The surface that this binder covered, on a bacterial ChsH2 C-terminal OB-fold domain-containing protein, had two main parts. One was a sheet of strands rich in valine and threonine, offering both nonpolar surface and hydrogen-bond partners. The other was a neighboring loop that displayed proline, leucine and a positively charged arginine. The design was an 83-residue helical minibinder.

Target sequence: MPEARVQILRCGRCGTLDAGPRLLCPKCHAAAMEPREVDGAGKLLSWTIIRRAPARLRALQPYAVCVVDLDAGVRVTGRLQSIEGSFTPGARVRCVARESDVAIFTAEG

Starting binder: SKNMNAIELFIIAVNFIRNIDPESEGYVFMAFAKVLASDDREEEKSYLRKIKTYLEKLKKKKSPEDALEIEMMIKMLEDYINS

Modelled complex:
Amino acid sequence: MPEARVQILRCGRCGTLDAGPRLLCPKCHAAAMEPREVDGAGKLLSWTIIRRAPARLRALQPYAVCVVDLDAGVRVTGRLQSIEGSFTPGARVRCVARESDVAIFTAEG
Amino acid sequence: SKNMNAIELFIIAVNFIRNIDPESEGYVFMAFAKVLASDDREEEKSYLRKIKTYLEKLKKKKSPEDALEIEMMIKMLEDYINS
């Protein structure tokens, strides 16, 4: 199963992690947010399935947008690779790809 | 790439609002879900303008630092609406 890391921001001054985008650190307000890659494993917090998409998005239909609480201690929004699995809040998921800076997650089985 | 699609904009907006105003995350998430489910461009723009208006009101309640960040997000929405 392919694995991918997730790109986030880390404050160079205080170490606060943020999914981004941001100009200033949400904790200390320093203009020091730097890209970092973190492990893509975490827990699925929520998701929404989009079953009908306009023609320009047809290749992705159906798809789901999700919020994942990464083990690294930062929440990120991304997509689920497939909606055909059974998902529950707290299910283990893992990042398997990034497309245009969007993390794509699947169930850890 | 500077050609952002609606899914990317949604993801950016939800990630953005989470640390600016956690109480707004649910609203932003669901409002953007309606953007993504829109059948035509005018409906899409209508929901995006509602999100923009929401952020304009939020900006007025926030510190100068957070207002700067919110203004950046508003600009991204405007650029998408006008694209």

At the outset, the binder's first helix reached across both parts, its second helix rested on the sheet, and its fourth lay against the loop. Each mutant was made from, and compared with, the best design up to that point, called the reference. However plausible they look, all the structures and binding effects described here were computed, not measured.

When F16I+R18D was modeled, the complex with the target was severely destabilized. In the binder's first helix, Arg18 had hydrogen-bonded to target Thr77 and the backbone of target Arg75, while Phe16 had only grazed the loop. The mutant could not be placed reliably on the target. A short, acidic aspartate probably could not replace arginine's hydrogen bonds, although the two mutations were not separated.

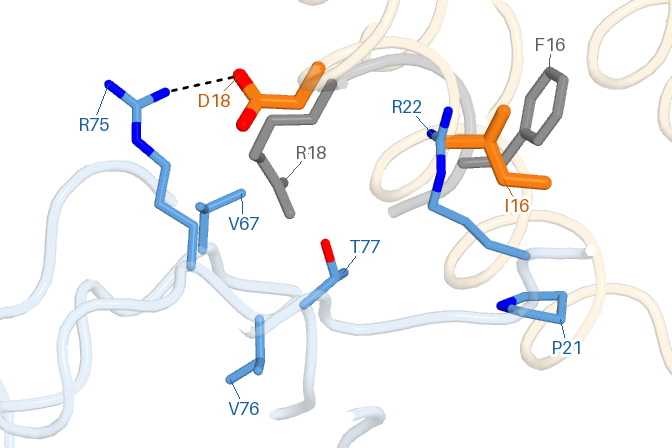
Binder mutations F16I+R18D near target Pro21, Arg22, Arg75 and Thr77, with old side chains in gray, new ones in orange and target residues in blue. The close-ups each come from a single predicted structure, whose polar contacts are dashed; only those that persist from model to model count as bonds in the text.

The E69D mutant was predicted to enhance affinity and became the reference. Glu69, in the binder's fourth helix, had rested against target Arg22 and Leu23 and hydrogen-bonded to the backbone of Leu23 and Leu24. Aspartate kept all of this and added a salt bridge to Arg22. Being one carbon shorter apparently put its carboxylate where it could serve both the backbone and the arginine.

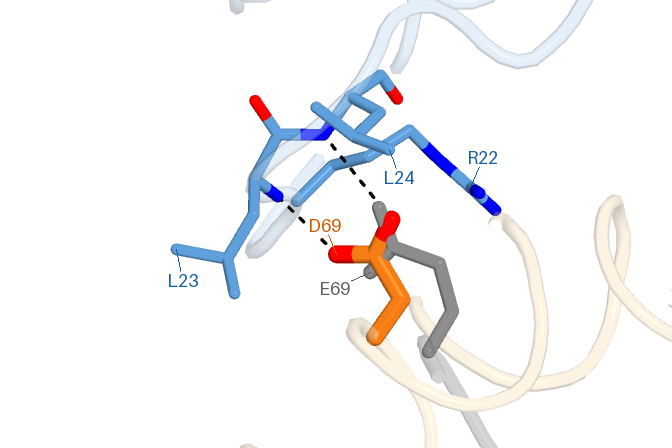
Binder mutation E69D beside target Arg22, Leu23 and Leu24.

After I12K+A37S, the binder was expected to hold the target more tightly than the reference did, and both mutations were kept. Lys12 in the first helix preserved isoleucine's contact with target Pro21 and also formed a salt bridge with target Asp101. Ser37 in the second helix largely gave up alanine's contact with target Arg52, and binder Asp69 lost its salt bridge. Lysine's nonpolar stem and charged tip offered a plausible explanation, but its share of the gain was not isolated.

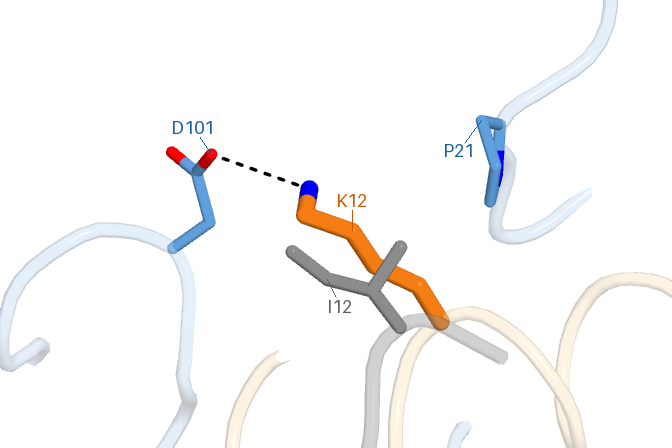
Binder mutation I12K with target Pro21 and Asp101.

Against the reference, the F10V+D69Q mutant lost heavily on predicted affinity. Phe10 in the binder's first helix had leaned on target Val65, whereas the smaller valine found no lasting contact. Gln69 still hydrogen-bonded to the target loop's backbone but no longer lay against Arg22. The lost bulk over the sheet, the lost charge beside the loop, or both could have been responsible.

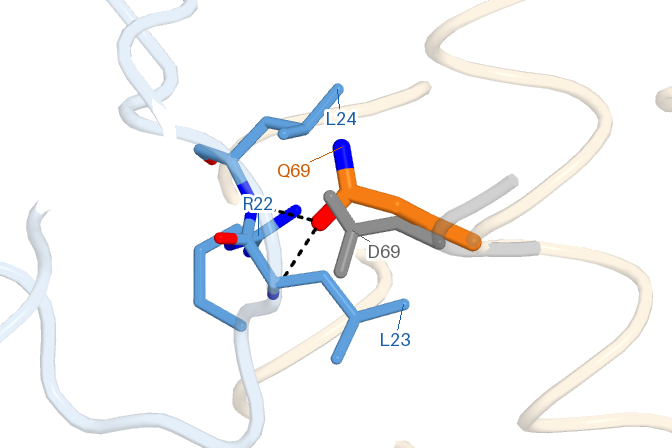
Binder mutation D69Q beside target Arg22, Leu23 and Leu24.

Modeling F16E+S37K left the complex much less stable. Binder Phe16 had been touching target Arg22 and making a backbone hydrogen bond to it, while Ser37 sat at the fringe, near target Ile50 and Arg52. No dependable bound arrangement emerged for the mutant. A lysine near Arg52 might have been repelled, but without new contacts to inspect, that remained a guess.

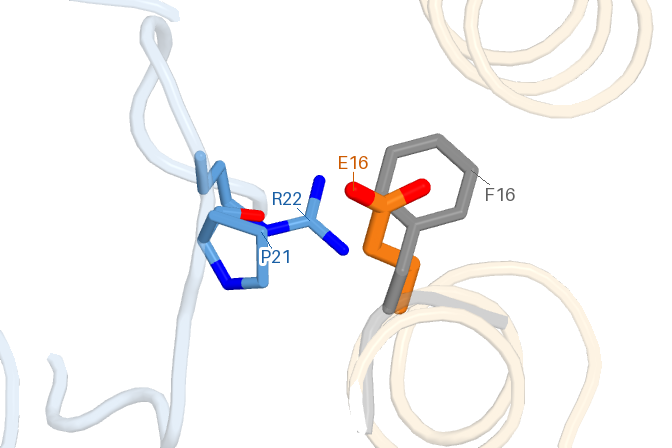
Binder mutation F16E near target Pro21 and Arg22.

F29W was classed as affinity-enhancing in the predictions and was carried forward. Phe29, in the binder's second helix, had covered target Thr48 and Val65. Tryptophan retained those contacts, spread onto Cys66, Val67 and Thr77, and hydrogen-bonded to Thr48. Its broad ring with a polar NH seemed well suited to a sheet that mixed valines with threonines. Elsewhere, binder Asp66 and Asp69 gained salt bridges to target Arg22.

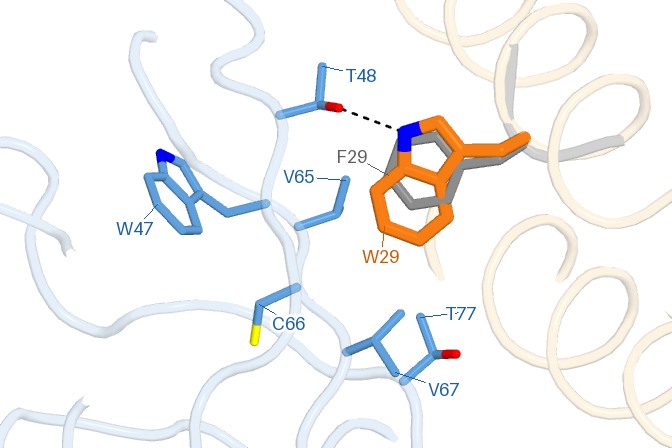
Binder mutation F29W with target Thr48, Val65, Cys66, Val67 and Thr77.

With E8H+Y80F, the binder's predicted grip was looser than that of the reference. In the first helix, His8 settled against target Ser100 and Val102, which glutamate had only brushed. In the fourth, Tyr80 had hydrogen-bonded to target Arg56, and phenylalanine, lacking the hydroxyl, made no persistent contact. Losing that bond may have outweighed the new packing, though neither mutation was tried alone.

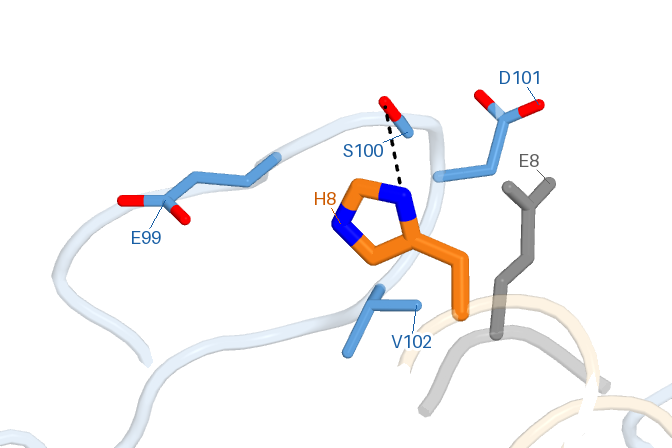
Binder mutation E8H near target Ser100, Asp101 and Val102.

The N19S mutant beat the reference on computed affinity and took its place. Asn19, in the binder's first helix, had hydrogen-bonded to target Asp18. Serine kept that partner and also bonded to target Arg22, including through the backbone. The smaller polar side chain probably let this part of the helix fit more closely against the loop.

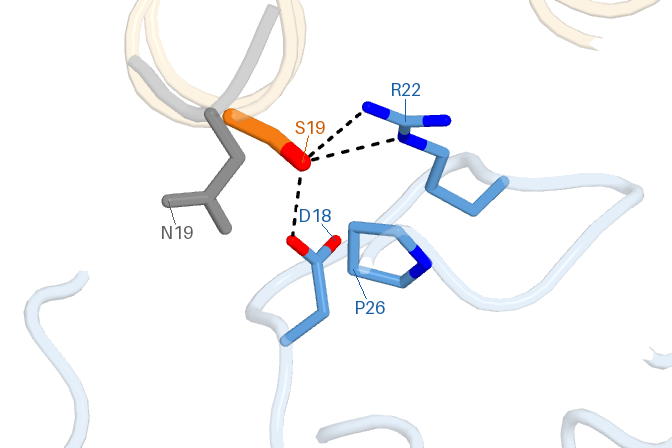
Binder mutation N19S with target Asp18, Arg22 and Pro26.

When F16K was modeled, the complex was destabilized. Binder Phe16 now only skimmed the target loop, whereas lysine lay against Pro21 and hydrogen-bonded to its backbone. However, binder Ser19 lost its backbone bond to target Arg22, and binder Ile20 and Met72 lost contact with Arg22 and Pro21, respectively. The lysine seemed to gain its contacts at its neighbors' expense.

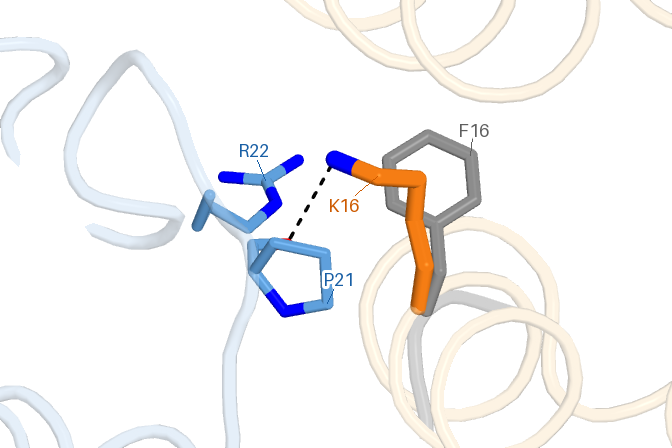
Binder mutation F16K near target Pro21 and Arg22.

F16S came out as affinity-neutral in the predictions, so the reference kept Phe16. Serine also hydrogen-bonded to the backbone of target Pro21, but it spared the contacts that lysine had disturbed, and other gains and losses appeared to balance. The aromatic ring thus looked dispensable, which cast more suspicion on R18D in the earlier pair without clearing F16I.

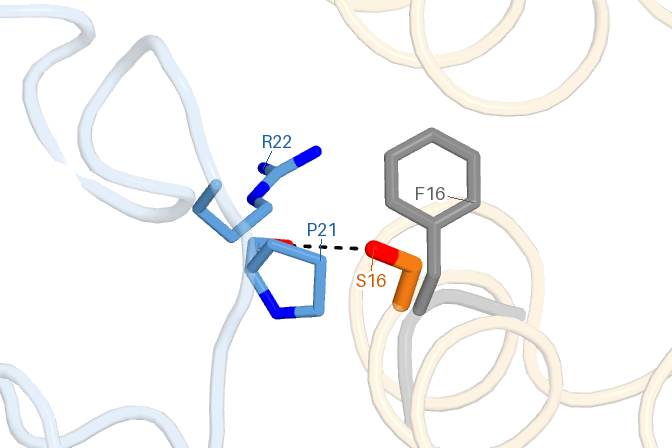
Binder mutation F16S near target Pro21 and Arg22.

After E65S, the binder was predicted to hold on about as tightly as the reference, and the mutation was not kept. Glu65 in the fourth helix had rested on target Leu24 and His29, which serine scarcely reached. Those contacts apparently contributed little.

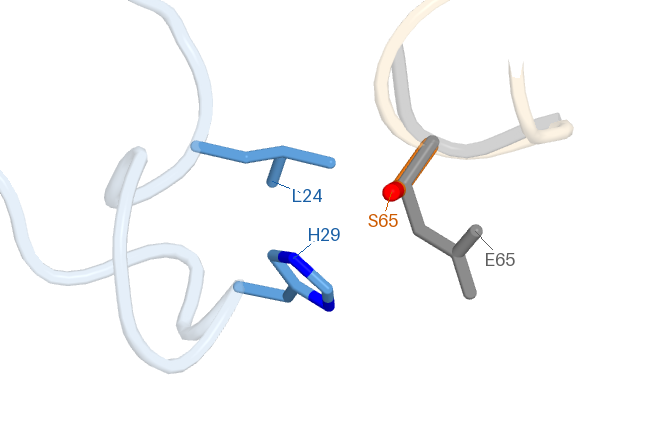
Binder mutation E65S with target Leu24 and His29.

Against the reference, D66T+D69H lost by a wide margin on predicted affinity. Both aspartates in the binder's fourth helix had formed salt bridges with target Arg22. Thr66 made no stable contact, while His69 kept the backbone hydrogen bonds to target Leu23 and Leu24 but had no salt bridge. This suggested that negative charge beside Arg22 mattered, although the cost could not be divided between the positions.

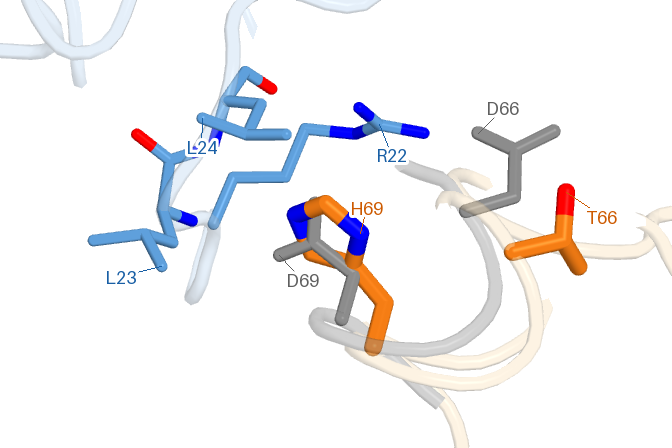
Binder mutations D66T+D69H beside target Arg22, Leu23 and Leu24.

Introducing L36Y+D69M strongly destabilized the modeled complex. In the binder's second helix, Tyr36 kept leucine's contact with target Ile50 and extended to Leu57. Met69 lay along the target loop but formed neither the salt bridge nor the backbone hydrogen bonds. Tyrosine could have contributed, yet removing the carboxylate at binder position 69 had once again coincided with a large loss.

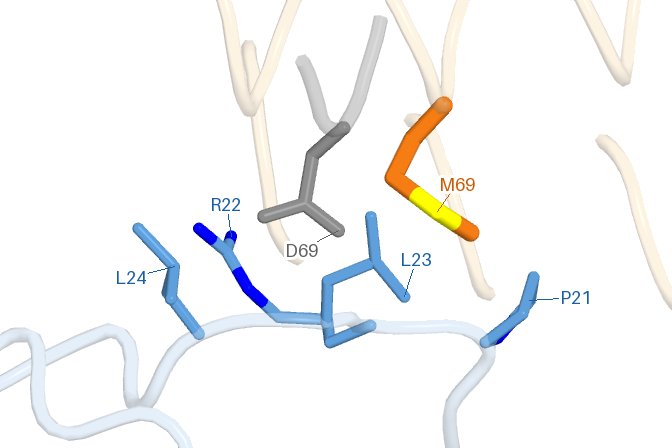
Binder mutation D69M beside target Pro21, Arg22, Leu23 and Leu24.

E8L+A33V was computed to be neutral for affinity and was left behind. Binder position 8 traded a contact with target Ser100 for one with Asp101. Position 33, in the second helix, went from grazing target Ile50 to grazing Thr48. Neither nonpolar replacement seemed to find a pocket to fill.

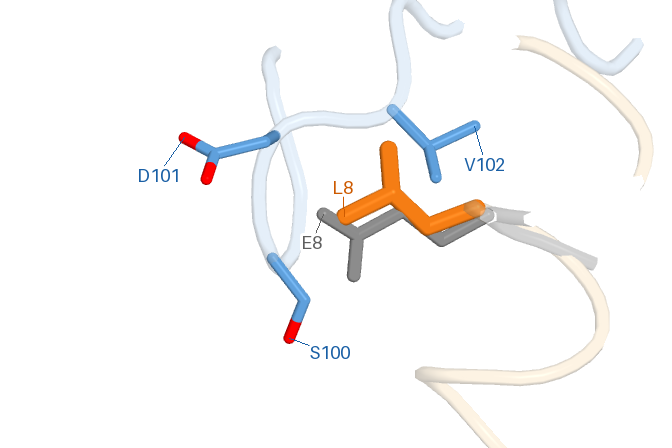
Binder mutation E8L near target Ser100, Asp101 and Val102.

After N15Y+E65S, the binder was expected to hold the target far more loosely than the reference did. Asn15 in the first helix had touched target Ala19 and hydrogen-bonded to both the side chain and backbone of Thr77. The mutant had no convincing position on the target. Because E65S alone had been neutral in the same reference, N15Y was the likely cause, with a bulky ring presumably unable to reproduce asparagine's compact bonding.

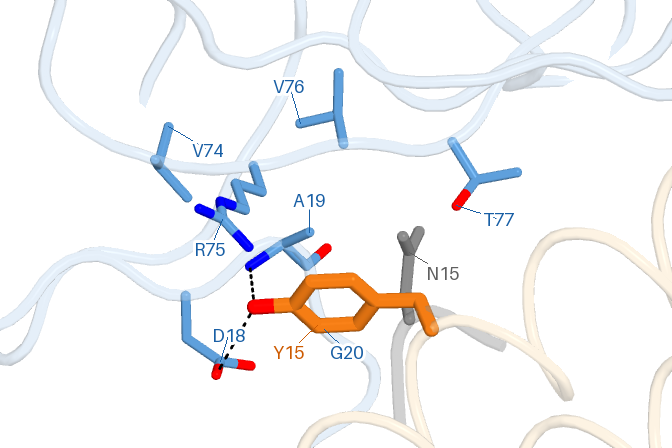
Binder mutation N15Y with target Asp18, Ala19, Arg75 and Thr77.

The S37Q mutant tied with the reference on predicted affinity and was not adopted. Glutamine reached from the binder's second helix onto target Ile50, which serine had hardly touched, but this contact at the edge of the interface brought no clear benefit.

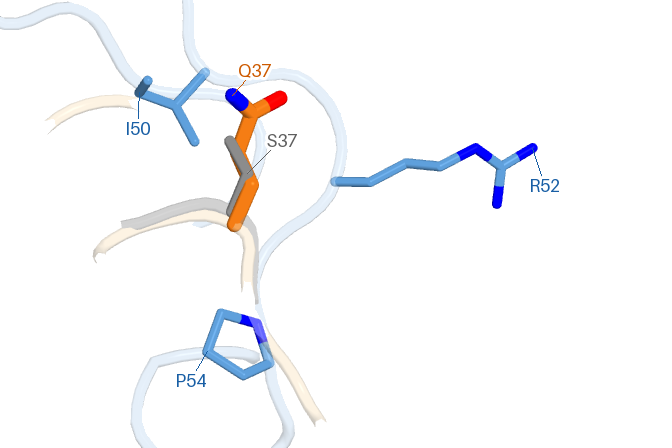
Binder mutation S37Q near target Ile50, Arg52 and Pro54.

The best design overall carried I12K+N19S+F29W+A37S+E69D. It was predicted to bind far better than the starting binder, with a confidently modeled interface.

Final binder: SKNMNAIELFIKAVNFIRSIDPESEGYVWMAFAKVLSSDDREEEKSYLRKIKTYLEKLKKKKSPEDALDIEMMIKMLEDYINS

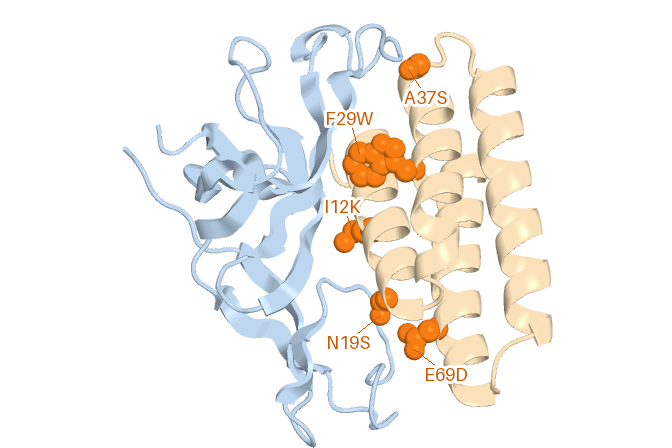
The final complex, with the target in pale blue, the binder in pale orange and the side chains changed from the start as orange spheres.

Over the target's sheet, the predictions favored broad packing combined with well-placed hydrogen bonds. That meant tryptophan at binder position 29, spanning target Thr48 and Val65 through Val67, alongside the binder's nonpolar Ile7, Phe10 and Ile11. Binder Asn15 and Arg18 supplied the hydrogen bonds to target Thr77.

At the target's loop, they favored a short acidic side chain at binder position 69, able to engage both Arg22 and the backbone of Leu23 and Leu24. A small hydrogen-bonding serine suited position 19, and binder Asp66 offered Arg22 another negative charge. Binder Lys12 lay on target Pro21, though it arrived as part of a pair and its salt bridge was absent from the final model.

The predictions argued against lysine at binder position 16 and a bulky ring at 15. On the less direct evidence of paired mutations, they also discouraged removing the acid at 69, reversing the charge at 18 or shrinking Phe10. Binder positions 8, 33, 37 and 65 tolerated some substitutions, but extra contact at the margins was not enough by itself to improve predicted binding.